Client: The target is a bacterial HigB family toxin from a type II toxin-antitoxin system: MRIIAWSTLAAYVEGHPETAVPLTRWRTLLRAAKWASMDDVRRAAPNATVLNAERVKFEVAGGKHRLIVVIDFGRQIAFVKFIGTHGEYDKIDALTVSRF

The starting nanobody, numbered sequentially like the target, is: QVQLVESGGGLVQPGRSLRLSCAASGYSISGYIMAWYRQAPGKQRELVASITSSGSPGYADSVKGRFTISRDNGKNTVYLQMNSLKPEDTAVYYCNVLFSDYWGQGTQVTVSS

Consultant: All structures and binding outcomes here are computational predictions, and none has been measured.

Client: Do T52L and S100R make the nanobody bind the target better?

Consultant: No, predicted binding is far worse. In CDR2, L52 lies against target E14 and P17 as threonine does, while CDR3 position 100 loses its faint touch on target R27. Binder D101 gains salt bridges to target R27 and R31, but I33, Y37 and S56 lose packing, suggesting a poorer overall fit. The start remains the baseline.

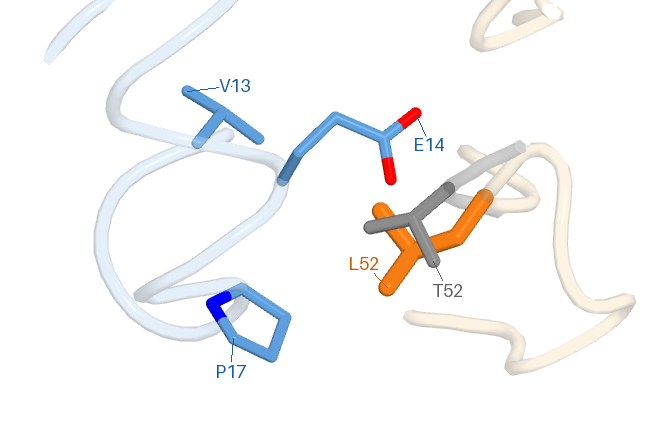
T52L beside target V13, E14 and P17, with the old side chain gray, the new one orange and target residues blue. These views use one predicted model apiece and draw its polar contacts as dashes; the description keeps to bonds found in a majority of the models.

Client: With T52G and Y59F, does the binder become less sticky?

Consultant: Yes, it is predicted to be less sticky. Glycine gives up threonine's packing against target P17 and only grazes E14, probably because no side chain is left to fill the space. Position 59 brushes target V21 either way. Binder I33 and Y37 also lose contacts, and neither mutation is kept.

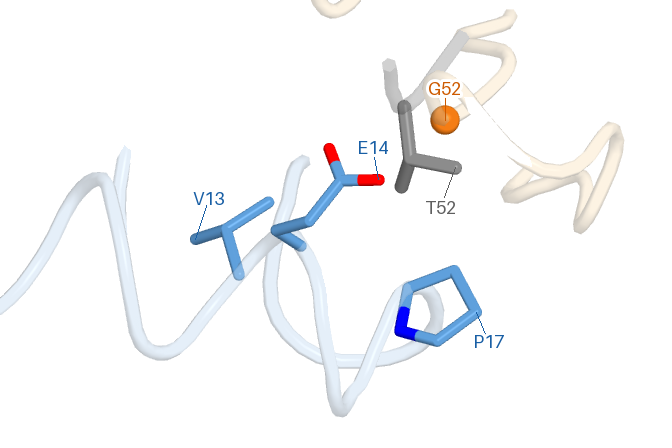
T52G with target V13, E14 and P17.

Client: Would you keep S56N and F99I or drop them?

Consultant: Keep them as the new baseline; predicted binding improves. N56 rests on target P17 as serine does. In CDR3, F99 spreads across target W6, L9, A10, V13, L23, T24 and R27, whereas isoleucine only skims W6, S7 and R27.

Binder I33, Y37 and L47 lose some packing too, but L98 gains a backbone hydrogen bond to target W6, and S54 gains hydrogen bonds to target E14. Removing the ring may let the loops settle differently, though the two mutations share the credit.

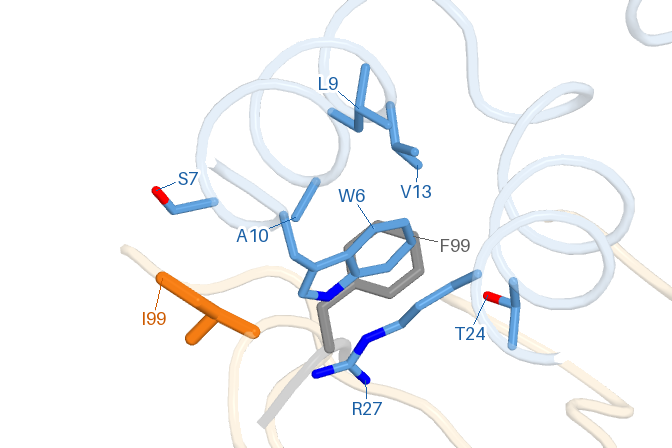
F99I with target W6, S7, L9, A10, V13, T24 and R27.

Client: Do S50G and L98P cost us anything in binding?

Consultant: Yes, the predicted loss is large, and no reliable binding pose emerges. In the baseline, S50 lightly touches target P17 and A20, while L98 hydrogen-bonds to target W6 and nestles against W6, A10 and V13. Proline restricts the backbone and has less reach, so it plausibly disturbs both roles. We discard the pair.

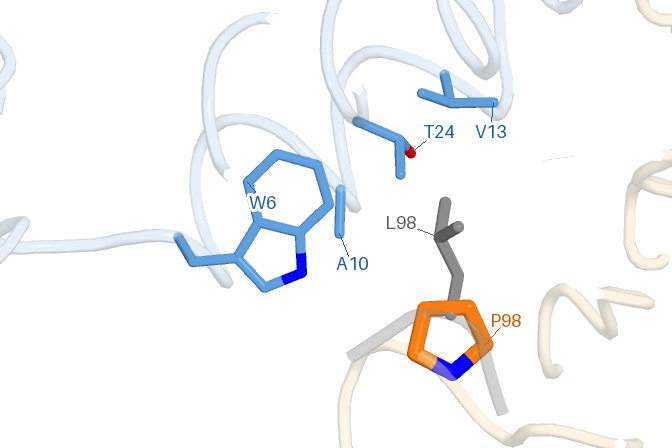
L98P laid onto the earlier design's pose, with target W6, A10, V13 and T24.

Client: Do I99H and D101S bring about stronger binding than the baseline's?

Consultant: No, modelled binding weakens sharply, so the baseline stays. H99 leans on target W6, but binder L98 loses its hydrogen bond to W6 and its packing on A10. Neutral S101 also forfeits aspartate's salt bridges to target R27 and R31. Either loss could matter.

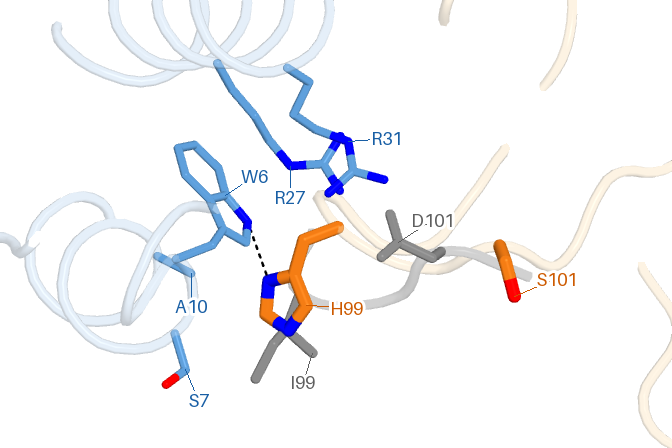
I99H and D101S with target W6, S7, A10, R27 and R31.

Client: Are I33L and P57T an upgrade over the baseline?

Consultant: No, they are a large predicted downgrade. In CDR1, I33 sits against target V13 and E14, but leucine keeps only V13, and binder S54 loses a hydrogen bond to E14. Position 57 just brushes target P17 in both. Isoleucine's branching may fit better, although replacing proline could also loosen CDR2.

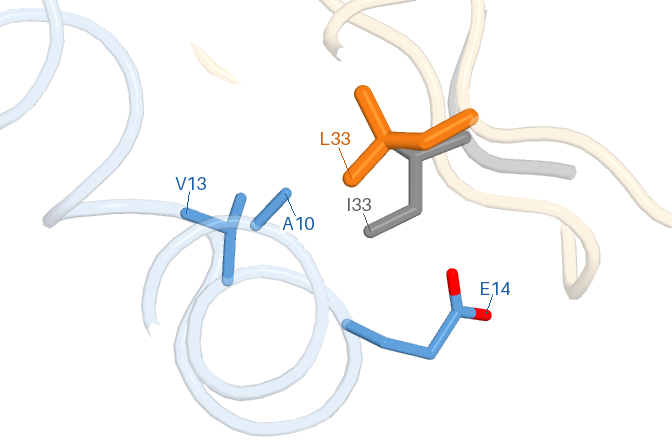
I33L with target A10, V13 and E14.

Client: Do S54D and I99S make it bind better?

Consultant: No, it is predicted to bind worse. Serine's hydrogen bonds to target E14 give way to an aspartate near that glutamate, where the like charges probably repel. S99 sits closer against target W6 than isoleucine does, but binder L98 again loses its backbone bond there.

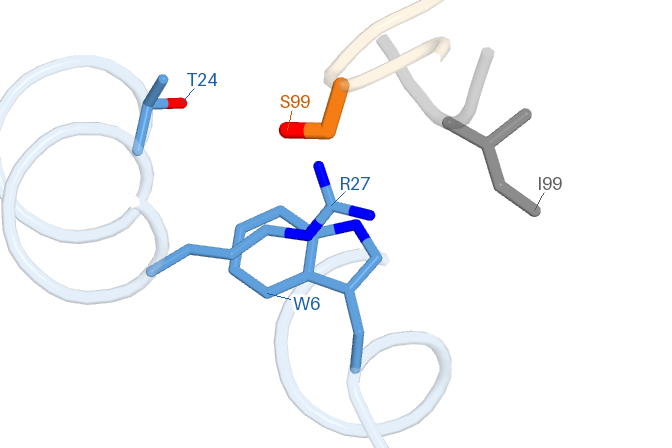
I99S with target W6, T24 and R27, the old binder laid onto the new pose.

Client: With Y59E and L98V, does it become less sticky?

Consultant: Yes, far less sticky by prediction, with no dependable pose. Shorter valine may fail to span target W6, A10 and V13 as leucine does. Y59 only grazes target V21, but glutamate puts a charge near that nonpolar residue, so either mutation could be responsible.

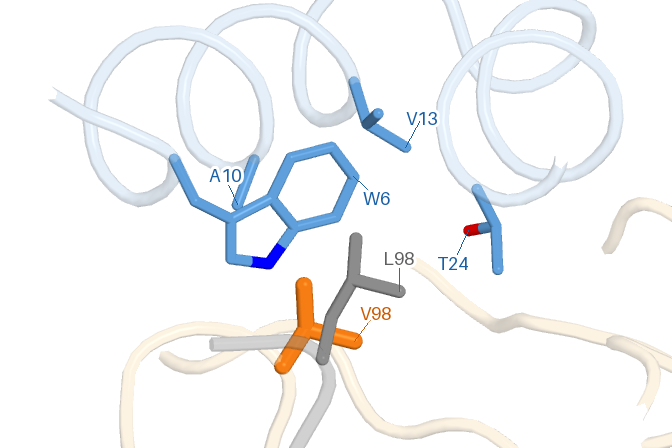
L98V laid onto the earlier design's pose, with target W6, A10, V13 and T24.

Client: Would you keep I33F and S54I?

Consultant: Drop them; predicted binding suffers badly, and the placement on the target becomes uncertain. Phenylalanine may crowd the spot where I33 meets target V13 and E14. Isoleucine at 54 removes serine's hydroxyl and offers that glutamate a greasy neighbour.

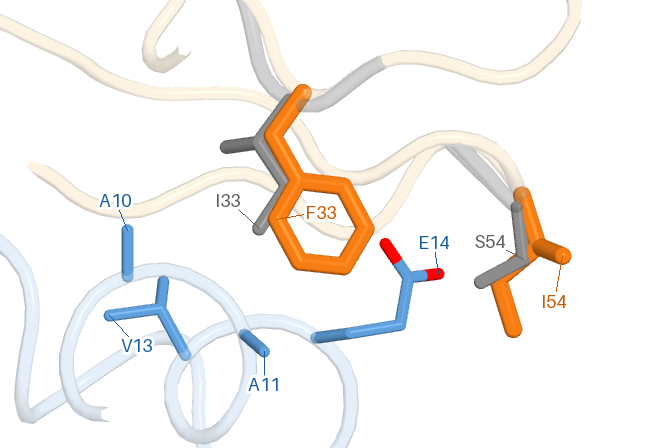
I33F and S54I laid onto the earlier design's pose, with target A10, A11, V13 and E14.

Client: Do G31K and S54K cost us anything?

Consultant: No, they gain predicted binding and join the baseline. CDR1 position 31 has no lasting target contact before or after. K54 keeps the backbone hydrogen bond to target E14 but loses serine's other one, and binder T52 gains packing on target P17. Added positive charge may suit the region around E14, but no salt bridge appears, so the contacts only partly explain the gain.

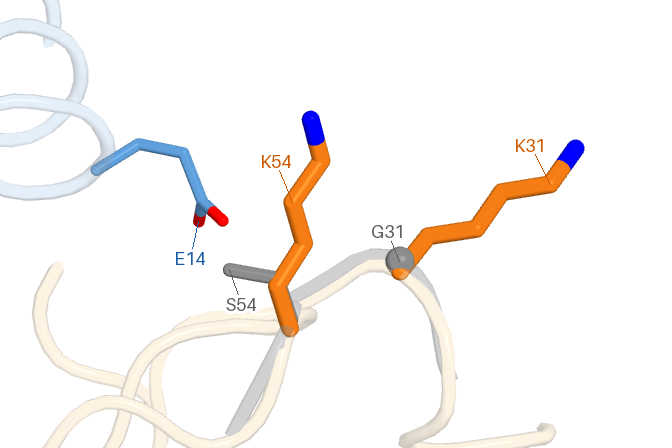
S54K and G31K with target E14.

Client: Do K54H and L98T bring about stronger binding?

Consultant: No, computed binding weakens greatly, and no convincing pose is found. Histidine replaces the flexible lysine at target E14 with a mostly neutral ring. Threonine is shorter and more polar than leucine, probably a poor match for target W6, A10 and V13. Both lysine and leucine stay.

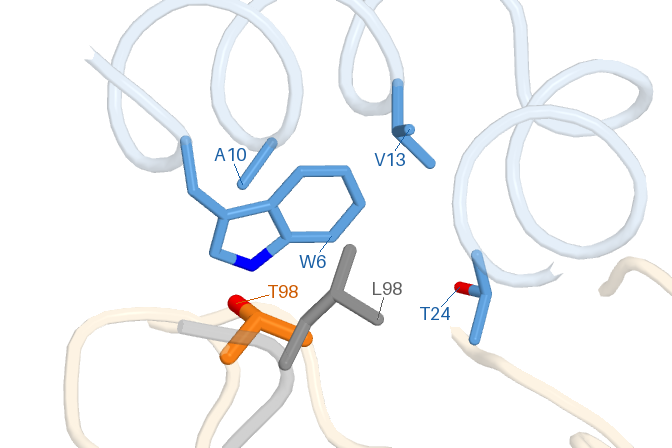
L98T laid onto the earlier design's pose, with target W6, A10, V13 and T24.

Client: Are K54R and I99M an upgrade?

Consultant: No, they are a predicted downgrade. Arginine keeps the charge but loses the backbone bond to target E14, hardly touching it. M99 goes beyond isoleucine's light contacts, pressing on target W6, T24 and R27 and forming a backbone hydrogen bond to R27. Yet binder L98 loses its bond to W6 and its packing on A10, apparently a poor trade.

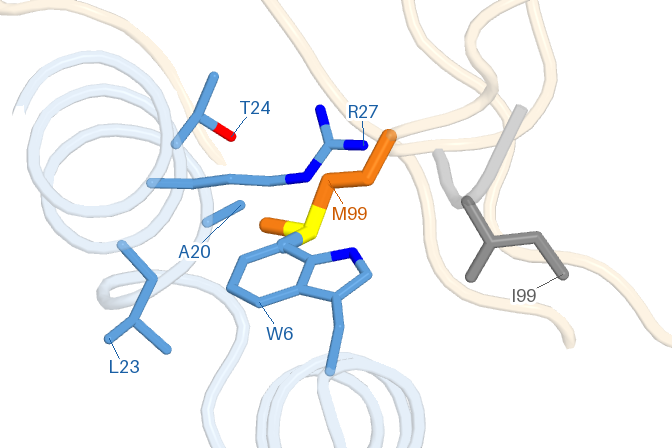
I99M with target W6, A20, L23, T24 and R27, the old binder laid onto the new pose.

Client: Do N56F and G58L make it bind better?

Consultant: No, predicted binding is much worse, without a trustworthy pose. Both baseline residues only skim target P17. That need not mean there is room to spare: two bulky side chains may crowd the target or distort CDR2.

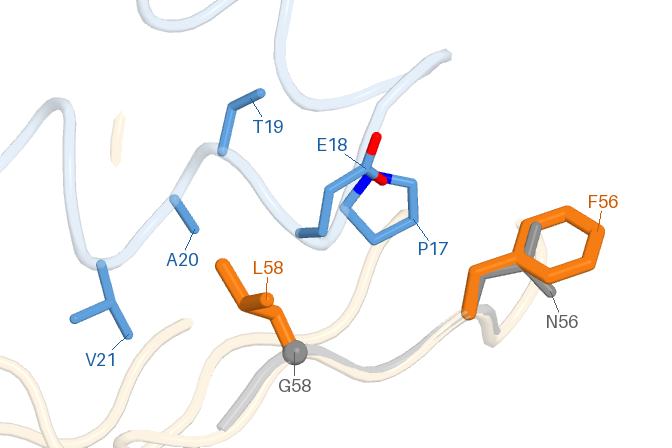
G58L and N56F laid onto the earlier design's pose, with target P17, E18, T19, A20 and V21.

Client: With L98Q and D101H, does it become less sticky?

Consultant: Yes, much less sticky in the prediction, which again settles on no clear pose. Glutamine brings a polar amide to leucine's place on target W6, A10 and V13, and histidine removes the negative charge that pairs with target R27 and R31. Both CDR3 anchors are probably weakened.

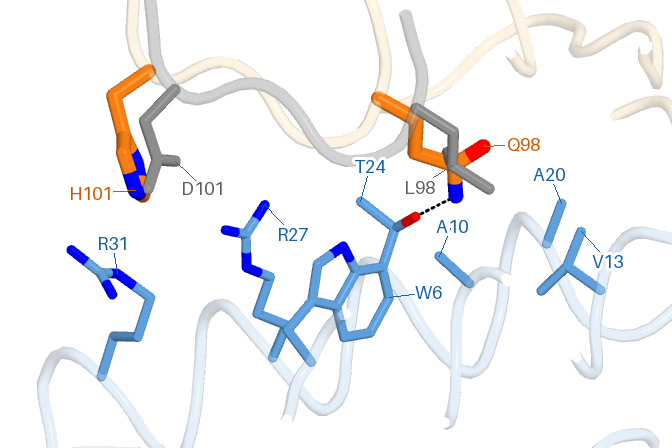
L98Q and D101H with target W6, A10, V13, A20, T24, R27 and R31.

Client: Would you keep K54S and I99F?

Consultant: Drop them; predicted binding falls steeply. Both restore starting residues. F99 regains its broad footprint between target W6 and R27, and binder I33, Y37 and L47 recover packing. However, binder L98 loses its hold on target W6 and A10, and S54 only grazes target E14, without lysine's backbone bond. This suggests that the L98 and E14 contacts matter more than extensive packing at 99.

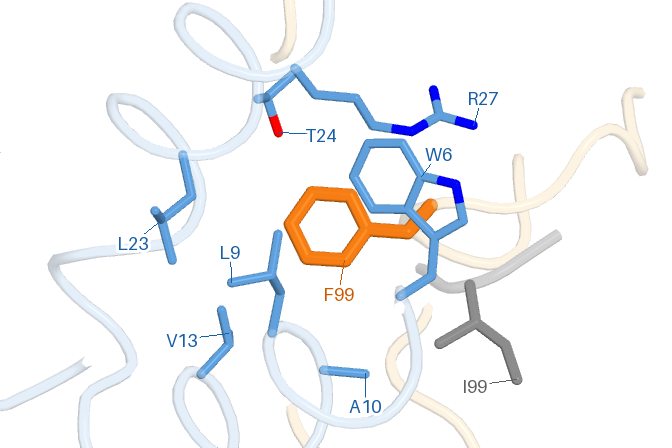
I99F with target W6, L9, A10, V13, L23, T24 and R27.

Client: Do Y59W and D101F cost us anything?

Consultant: Yes, some predicted binding is lost. Tryptophan brushes target V21 just as tyrosine does. F101 lies against target R27 but cannot replace aspartate's salt bridges to R27 and R31. With no other contacts changing, the missing charge is the likelier cause.

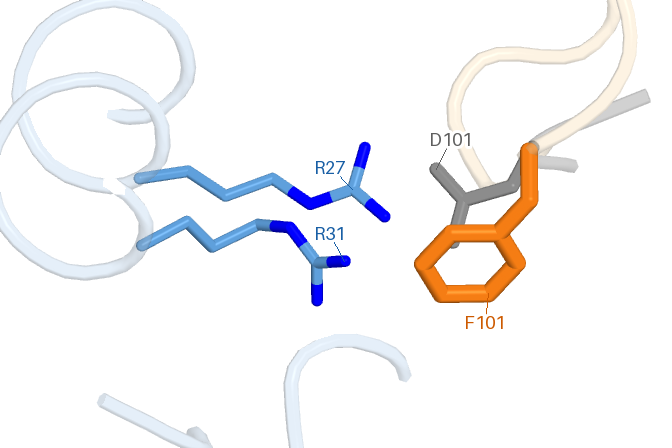
D101F with target R27 and R31.

Client: Do I33L and L98M bring about stronger binding?

Consultant: No, modelled binding weakens a great deal. L33 retains contact with target V13 and E14. M98 keeps the backbone bond to target W6 and still rests on it, but trades A10 and V13 for A20. Binder K54 also loses its bond to E14. Shape seems to matter here as well as hydrophobicity.

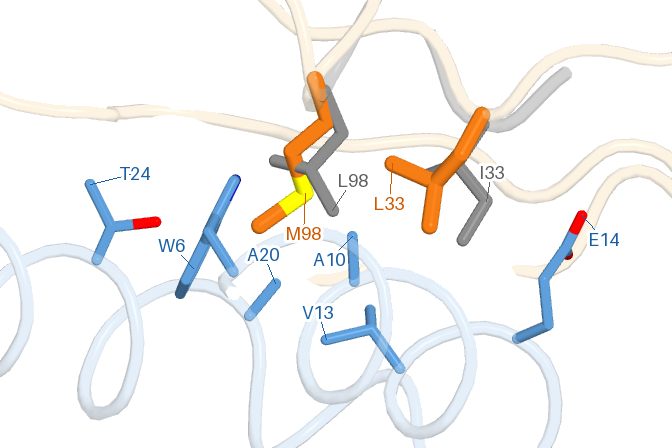
L98M and I33L with target W6, A10, V13, E14, A20 and T24.

Client: Which design comes out best, and what does this target want?

Consultant: The best carries G31K, S54K, S56N and F99I, and is predicted to bind far better than the start: QVQLVESGGGLVQPGRSLRLSCAASGYSISKYIMAWYRQAPGKQRELVASITSKGNPGYADSVKGRFTISRDNGKNTVYLQMNSLKPEDTAVYYCNVLISDYWGQGTQVTVSS

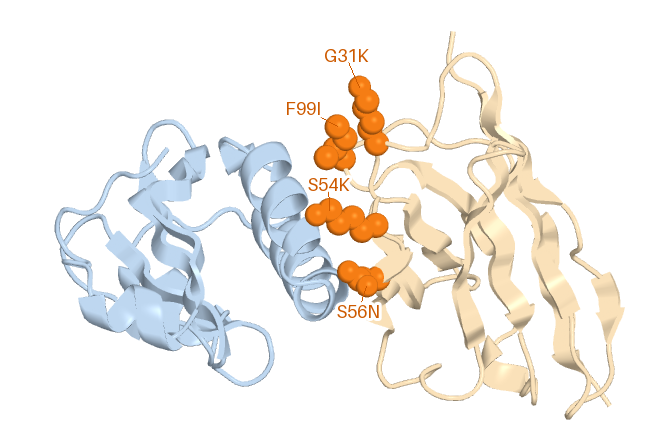
The final complex, with the target pale blue, the binder pale orange and side chains that differ from the start as orange spheres.

Consultant: The target offers a helical face, modelled with confidence in this complex. In CDR3, the predictions favor leucine at 98, against target W6, A10 and V13 with a backbone bond to W6, and aspartate at 101, facing target R27 and R31. At 99 they favor a lightly touching isoleucine, as every alternative tried comes without that L98 bond.

Around target V13, E14 and P17, they favor binder I33 and T52 for packing, with S53 and K54 hydrogen-bonding to E14. Framework L47 and A60 add nonpolar contact with target T24 and V21, respectively.

Mutations come in pairs, so individual preferences are inferences. With that caution, the predictions argue against negative charge beside target E14, added bulk near target P17, losing the charge at binder 101, replacing I33 or L98 even with similar residues, and gaining contacts at 99 at L98's expense.